# Fitting a minibinder to a methionine-rich surface

A surface rich in methionine poses an awkward chemical problem. Its side chains are greasy and flexible, so they offer plenty to pack against but little fixed shape. This site, on a DUF1579 domain-containing protein from Hyphomicrobiales, mixes methionines with aromatic rings on its strands and has charged and polar residues around them.

Target sequence: MPEPTAEHRWLERFVGTWTMTGHDGVGSWVETIRSIGGLWVIAEGEGEMGGCGRHTTVMTIGFDPAKGRFLGTFLGSMMTHLWIYEGVLDGDRLVLDTVGPDMSSSGGLKRFQDIIELMPDGSRRLTSLIETDDGTWKTFMEAAYSRA

The starting design was a 94-residue minibinder: GLREILEEADETDVEEFVKRFVAEAIEELPEGELKVEDIKEFIEYLADKGYNEEELRDLLSFENLNFDFSSAQFFYFFFLRQRIQPLWREYFSQ

Modelled complex:
Amino acid sequence: MPEPTAEHRWLERFVGTWTMTGHDGVGSWVETIRSIGGLWVIAEGEGEMGGCGRHTTVMTIGFDPAKGRFLGTFLGSMMTHLWIYEGVLDGDRLVLDTVGPDMSSSGGLKRFQDIIELMPDGSRRLTSLIETDDGTWKTFMEAAYSRA
Amino acid sequence: GLREILEEADETDVEEFVKRFVAEAIEELPEGELKVEDIKEFIEYLADKGYNEEELRDLLSFENLNFDFSSAQFFYFFFLRQRIQPLWREYFSQ
């Protein structure tokens, strides 16, 4: 049986139920995170999106000691692109690299980052960035989650 | 609302106009208040300013749209783009 590393144990800190911090006039978004054998976490998000119906997302995150990298996926009921992550942890800040579409004129894939940070107050923050054509990184989405 | 943003379009720089339209549209979308007519007017305005379909798509890319979404807004933005794209194709196919 594989022995969990410090990185695997860090992921276990996510286990539980989280709510996304506020948007008014619509249902709530709840994310339930479970451990898979102490080596992976799986996060299932679900919520009512007002006039757009009910939706589901799934994120997986693990750590591969042979590579020294975090690995993961993200998918949802509103998209057909499978986001495949590879990342590194610095303190309580996990930077996940991935590639995917942006409605750019080129039609090709762009480099993205999702940054997941555990905050001292027990909340967590998600920041999403895209690499622009000049090689700089632009933030386009920020979210906060609190324990339910 | 969207009517005010559309009425003020000539007084607004194009990037700011697009940002304002997106911001208001993603607020109206969960309430079921986003009207096809307003989306068509948005498209017509930008087409009248000389934007082709590809350039309109670029205006709504994360790279070019200078908008910092919350998580909920981000999902509604996906839904907004799904509403706009078929109307663009229809407009430019004529």

Every structure and binding effect described here was computed, and none was measured. A script chose the mutations, always in the binder, and each round was compared with the best design so far.

## Round 1: E63A, F74W and Y76N

The binder's loop residue E63 formed a salt bridge with target K110 and several hydrogen bonds. On binder helix 5, F74 rested against target F140 and M141, and Y76 against target M49 and C52. Together, the mutations seemed to hurt predicted binding badly. No reliable docked arrangement emerged, and the blame could not be assigned to any one change. The starting design stayed.

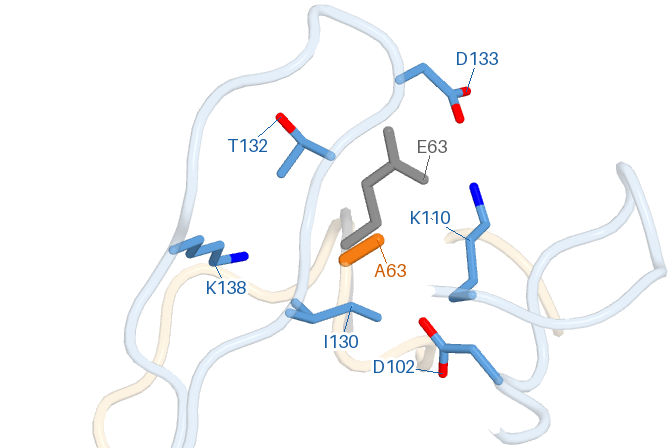
E63A near target D102, K110, T132 and D133, with the old side chain in gray, the new one in orange and target residues in blue. In every panel, a dashed line is a polar contact in that particular model; the text counts only contacts that most of the models share.

## Round 2: F79L

F79, on binder helix 5, lay against target M49, C52, H55 and M78. With leucine there, predicted affinity fell, and the mutation was dropped. Leucine reached the same four residues, and a few contacts appeared elsewhere, so nothing was obviously missing. A broad ring may simply cover this sulfur-rich patch better.

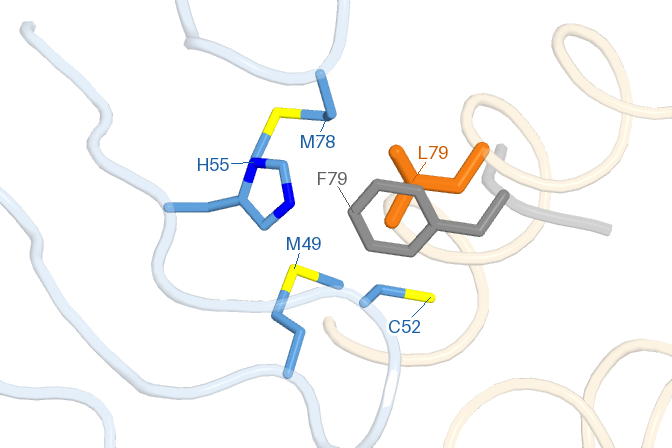
F79L beside target M49, C52, H55 and M78.

## Round 3: F62I

The binder's F62 reached from a loop to target D102, F112, I130 and F140, with a backbone hydrogen bond to D102. Isoleucine strengthened the modelled interaction and was carried forward. It kept all those partners, although neighboring binder E63 lost a backbone bond to target K138. The contacts do not explain the gain, but a smaller hydrophobic group may fit more comfortably.

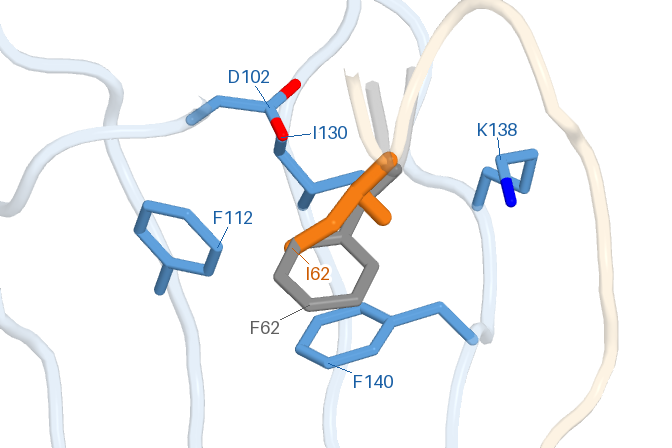
F62I among target D102, F112, I130 and F140.

## Round 4: S71L

S71, at the start of binder helix 5, touched only target M20. Leucine appeared to help predicted binding and joined the best design so far. It reached target W29 and M141 as well as M20, and binder F75 also gained contact with W29. A small polar side chain had probably left a greasy hollow underfilled.

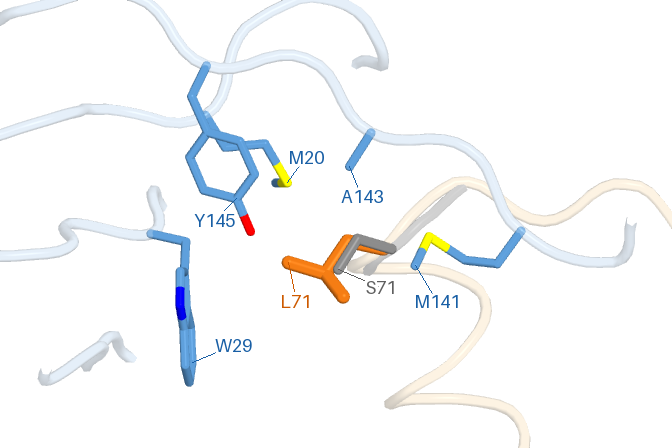
S71L with target M20, W29 and M141.

## Round 5: I43V

I43, in binder helix 3, made no lasting contact with the target. Shortening it to valine sharply lowered predicted affinity, so isoleucine stayed. Valine made no steady contact either, but the binder shifted, separating its I62 from target I130 and its F78 from target M79. The missing carbon may have supported the binder's own fold.

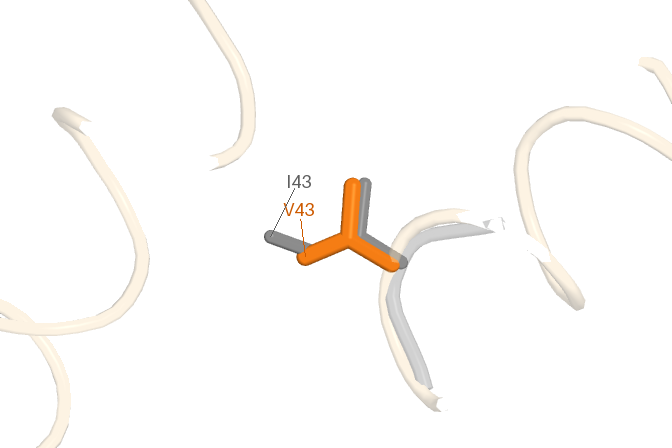
I43V, with no target residue near enough to be drawn.

## Round 6: D58Y

D58, on binder helix 4, hydrogen-bonded to target S105, including its backbone. Tyrosine greatly weakened the modelled interaction and was discarded. The variant had no convincing placement on the target. A bulky ring probably could not reproduce the short polar contacts of a carboxylate.

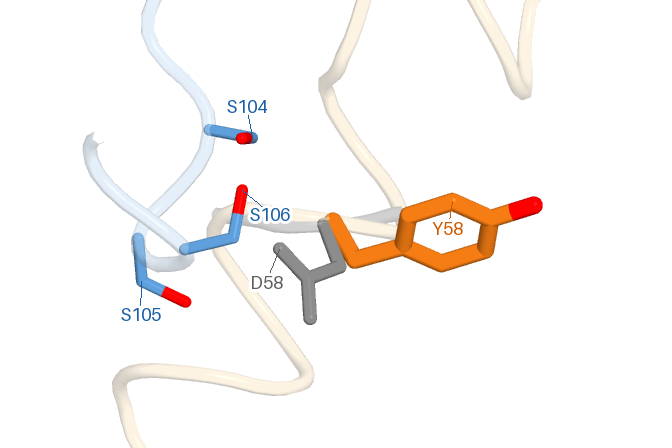
D58Y near target S104, S105 and S106.

## Round 7: N66D

The binder's loop residue N66 leaned against target K138. Aspartate seemed not to matter for predicted binding and was not kept. It did add a salt bridge to K138, but water may have competed for both charges, leaving little net reward.

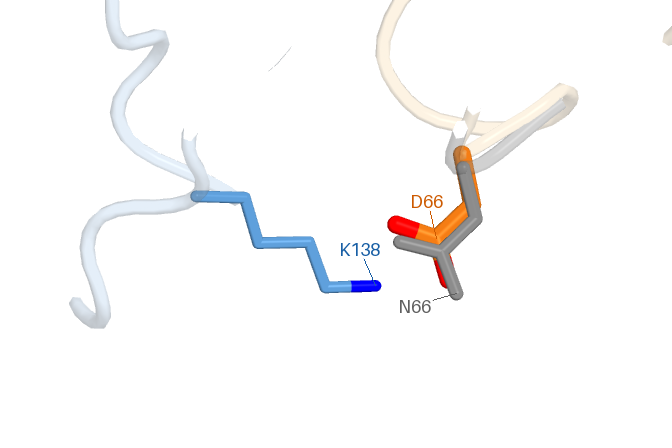
N66D beside target K138.

## Round 8: P30A

P30, in binder helix 2, shared a backbone hydrogen bond with target G51. With alanine in its place, predicted affinity dropped steeply, and proline was retained. The binder docked differently, with A30 against target M141. Proline's rigid ring may have held the backbone in position for the original bond.

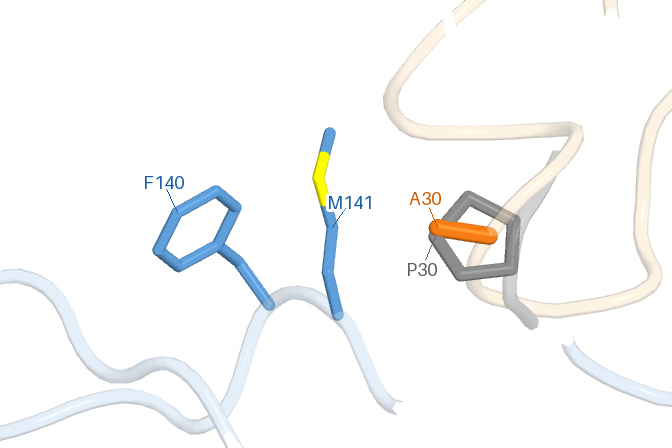
P30A with target F140 and M141.

## Round 9: Y76F

The binder's Y76 sat on target M49 and C52. Removing its hydroxyl left the modelled interaction essentially as it was, and tyrosine stayed. Phenylalanine touched the same two residues, suggesting that the hydroxyl contributed little.

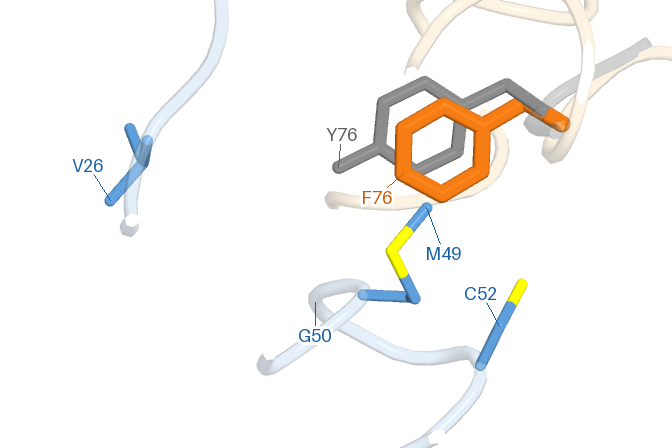
Y76F near target V26, M49, G50 and C52.

## Round 10: D68K

The binder's loop residue D68 lay close to target E142, pairing two negative charges. Reversing the charge appeared very damaging to predicted binding, and lysine was rejected. No dependable complex was found. Simple electrostatics would have favored the swap, so the visible contacts do not account for this result.

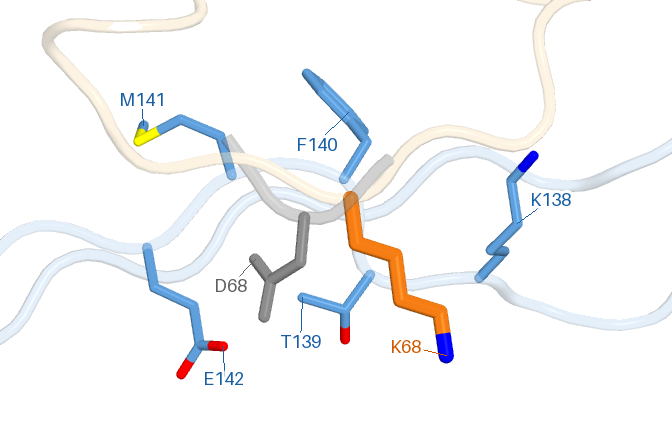
D68K alongside target residues K138 through E142.

## Round 11: E54K, S70F and R83P

E54, on binder helix 4, grazed target S105, while binder loop residue S70 brushed target M141 and E142. R83, in binder helix 5, had no steady target partner. Carrying all three mutations, the binder lost much of its predicted affinity and had no clear docking position. The set was dropped. Proline can break a helix, which makes R83P a suspect, but it was never tested alone.

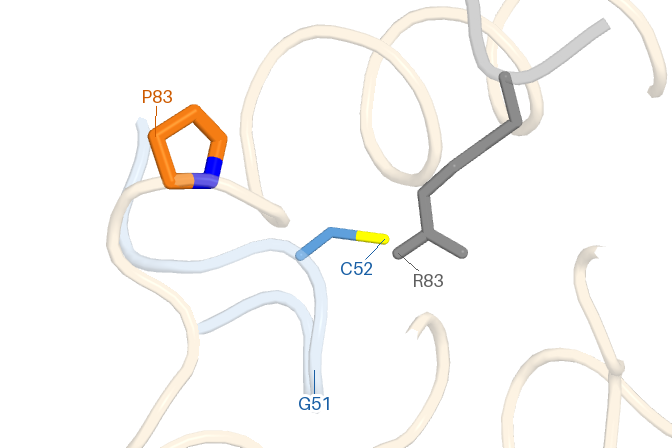
R83P near target G51 and C52.

## Round 12: S61V

S61, in the loop after binder helix 4, touched target D102. Valine severely weakened the computed interaction and was not adopted. The model could no longer place the binder with confidence. A branched, nonpolar side chain may have crowded the loop or kept water from the target's carboxylate.

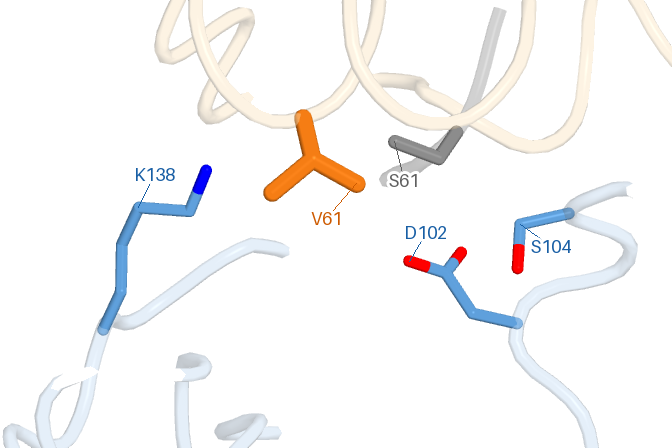
S61V with target D102, S104 and K138.

## Round 13: F69M

The binder's loop residue F69 made backbone hydrogen bonds to target F140 and E142 and lay against target M141. Methionine seemed to do major harm to predicted binding, so phenylalanine stayed. The binder moved, leaving its M69 hydrogen-bonded to target W83 and touching target M103. Although the lost bonds came from the backbone, the ring may have been what aligned it with the target's strand.

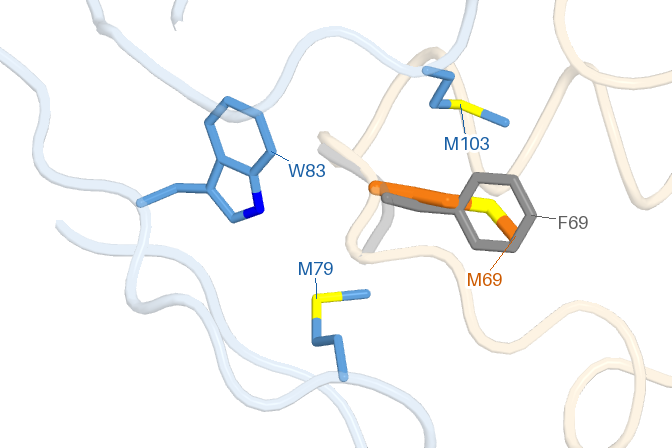
F69M near target M79, W83 and M103.

## Round 14: Y76A

This mutation removed the whole ring with which binder Y76 covered target M49 and C52. Predicted affinity held steady, and the best design so far was unchanged. Alanine had no lasting target contact. Binder P30 picked up target G50, while binder F78 and Q82 lost their contacts with target M79 and M78, respectively. Taken with Y76F, this suggested that the ring was dispensable despite touching the target.

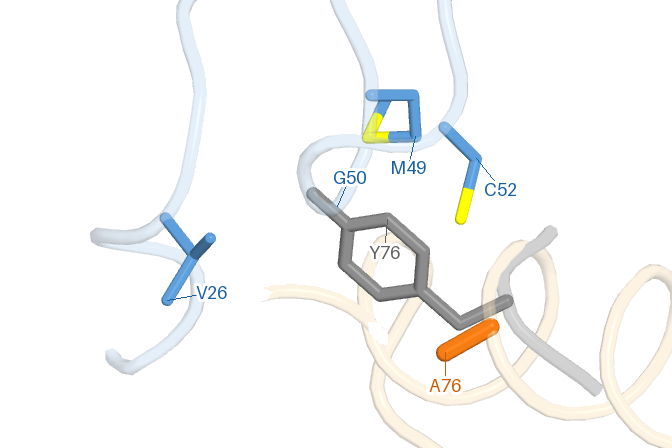
Y76A near target V26, M49, G50 and C52.

## Round 15: I62L, F67I and A72L

In the binder's loop, I62 contacted target D102, I130 and F140, and F67 skimmed target T139 and F140. A72, on binder helix 5, only just reached target M20 and M49. The combination strengthened the modelled interaction, and all three mutations were carried forward.

Binder L72 now nestled against target M20, H23, G27, S28 and M49. Binder L62 gave up target I130 but, like binder L65, gained a backbone bond to target K138, while binder I67 still made only a glancing contact. Filling the space around position 72 is a plausible explanation, though no variant separated the three effects.

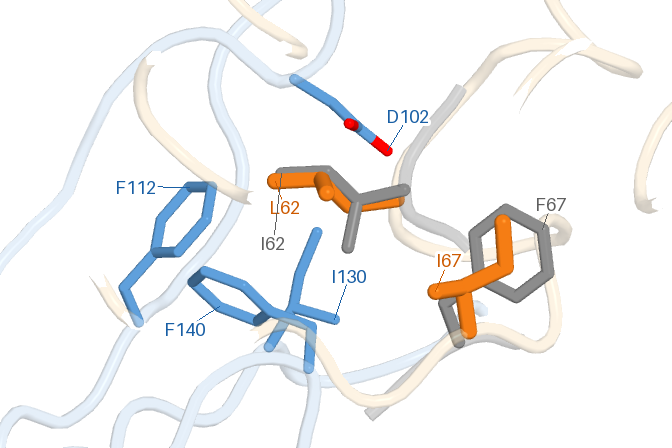
I62L and F67I with target D102, F112, I130 and F140.

## Round 16: D68V

The binder's D68 still rested against the like-charged target E142. Uncharged valine looked strongly unfavorable for predicted binding, gave no trustworthy complex and was discarded. Since lysine had also fared poorly, aspartate may help shape the binder's loop in a way that outweighs the repulsion.

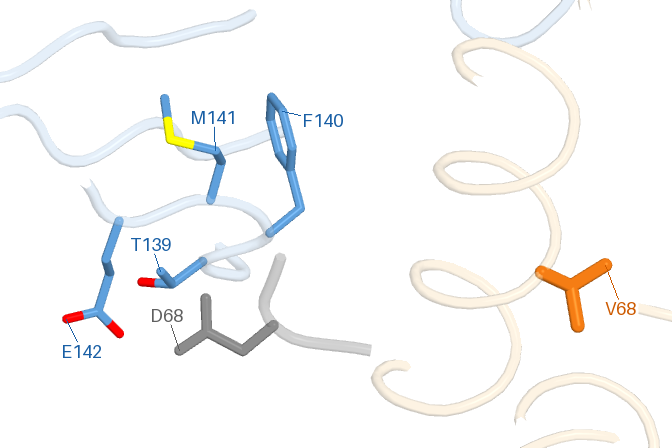
D68V alongside target T139, F140, M141 and E142.

## Round 17: D68V, Y76I and F78I

Binder D68 adjoined target E142. Binder Y76 touched target M49 and C52 and hydrogen-bonded to the backbone of target V26, while binder F78 lay on target M78 and M79. With the three replaced, predicted affinity plunged and no credible docking remained, so none was kept. D68V had done this by itself, leaving the effect of the two isoleucines unknown.

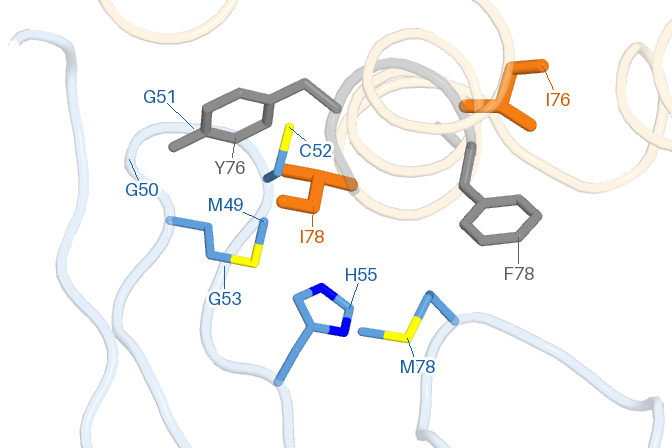
Y76I and F78I near target M49, C52, H55 and M78.

## What this target wants from a binder

The best design overall came from round 15 and differed from the start by F62L, F67I, S71L and A72L. Its predicted binding was far better than the starting design's, and its interface was modelled with confidence.

Final sequence: GLREILEEADETDVEEFVKRFVAEAIEELPEGELKVEDIKEFIEYLADKGYNEEELRDLLSLENLNIDFSLLQFFYFFFLRQRIQPLWREYFSQ

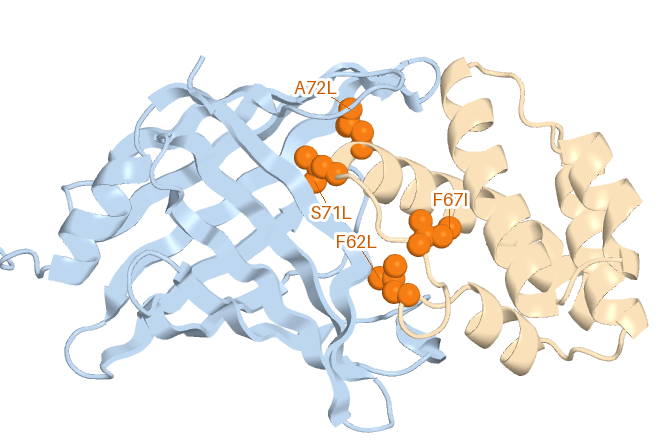
The whole final complex, with the target in pale blue, the binder in pale orange and side chains that differ from the start as orange spheres.

The predictions favor a hydrophobic face on binder helix 5. Leucine at 71 covers target M20, W29 and M141, and leucine at 72 extends that coverage, though it was tested only in combination. Binder F74, F75, F78 and F79 complete the face, with phenylalanine preferred to leucine at 79. Position 76 tolerates tyrosine, phenylalanine or alanine.

In the preceding binder loop, the predictions favor an aliphatic side chain at 62, serine at 61, aspartate at 68 and phenylalanine at 69, whose backbone pairs with target F140 and E142. Binder E63 supplies a salt bridge to target K110, but its worth was never isolated. Elsewhere in the binder, P30, I43 and D58 each outperformed the one replacement tried.

The models argue against trimming residues that may brace the binder, putting bulky or greasy groups at its polar positions 58 and 61, and trusting charge pairing alone: a new salt bridge at 66 brought no predicted gain, and removing the apparent repulsion at 68 was costly.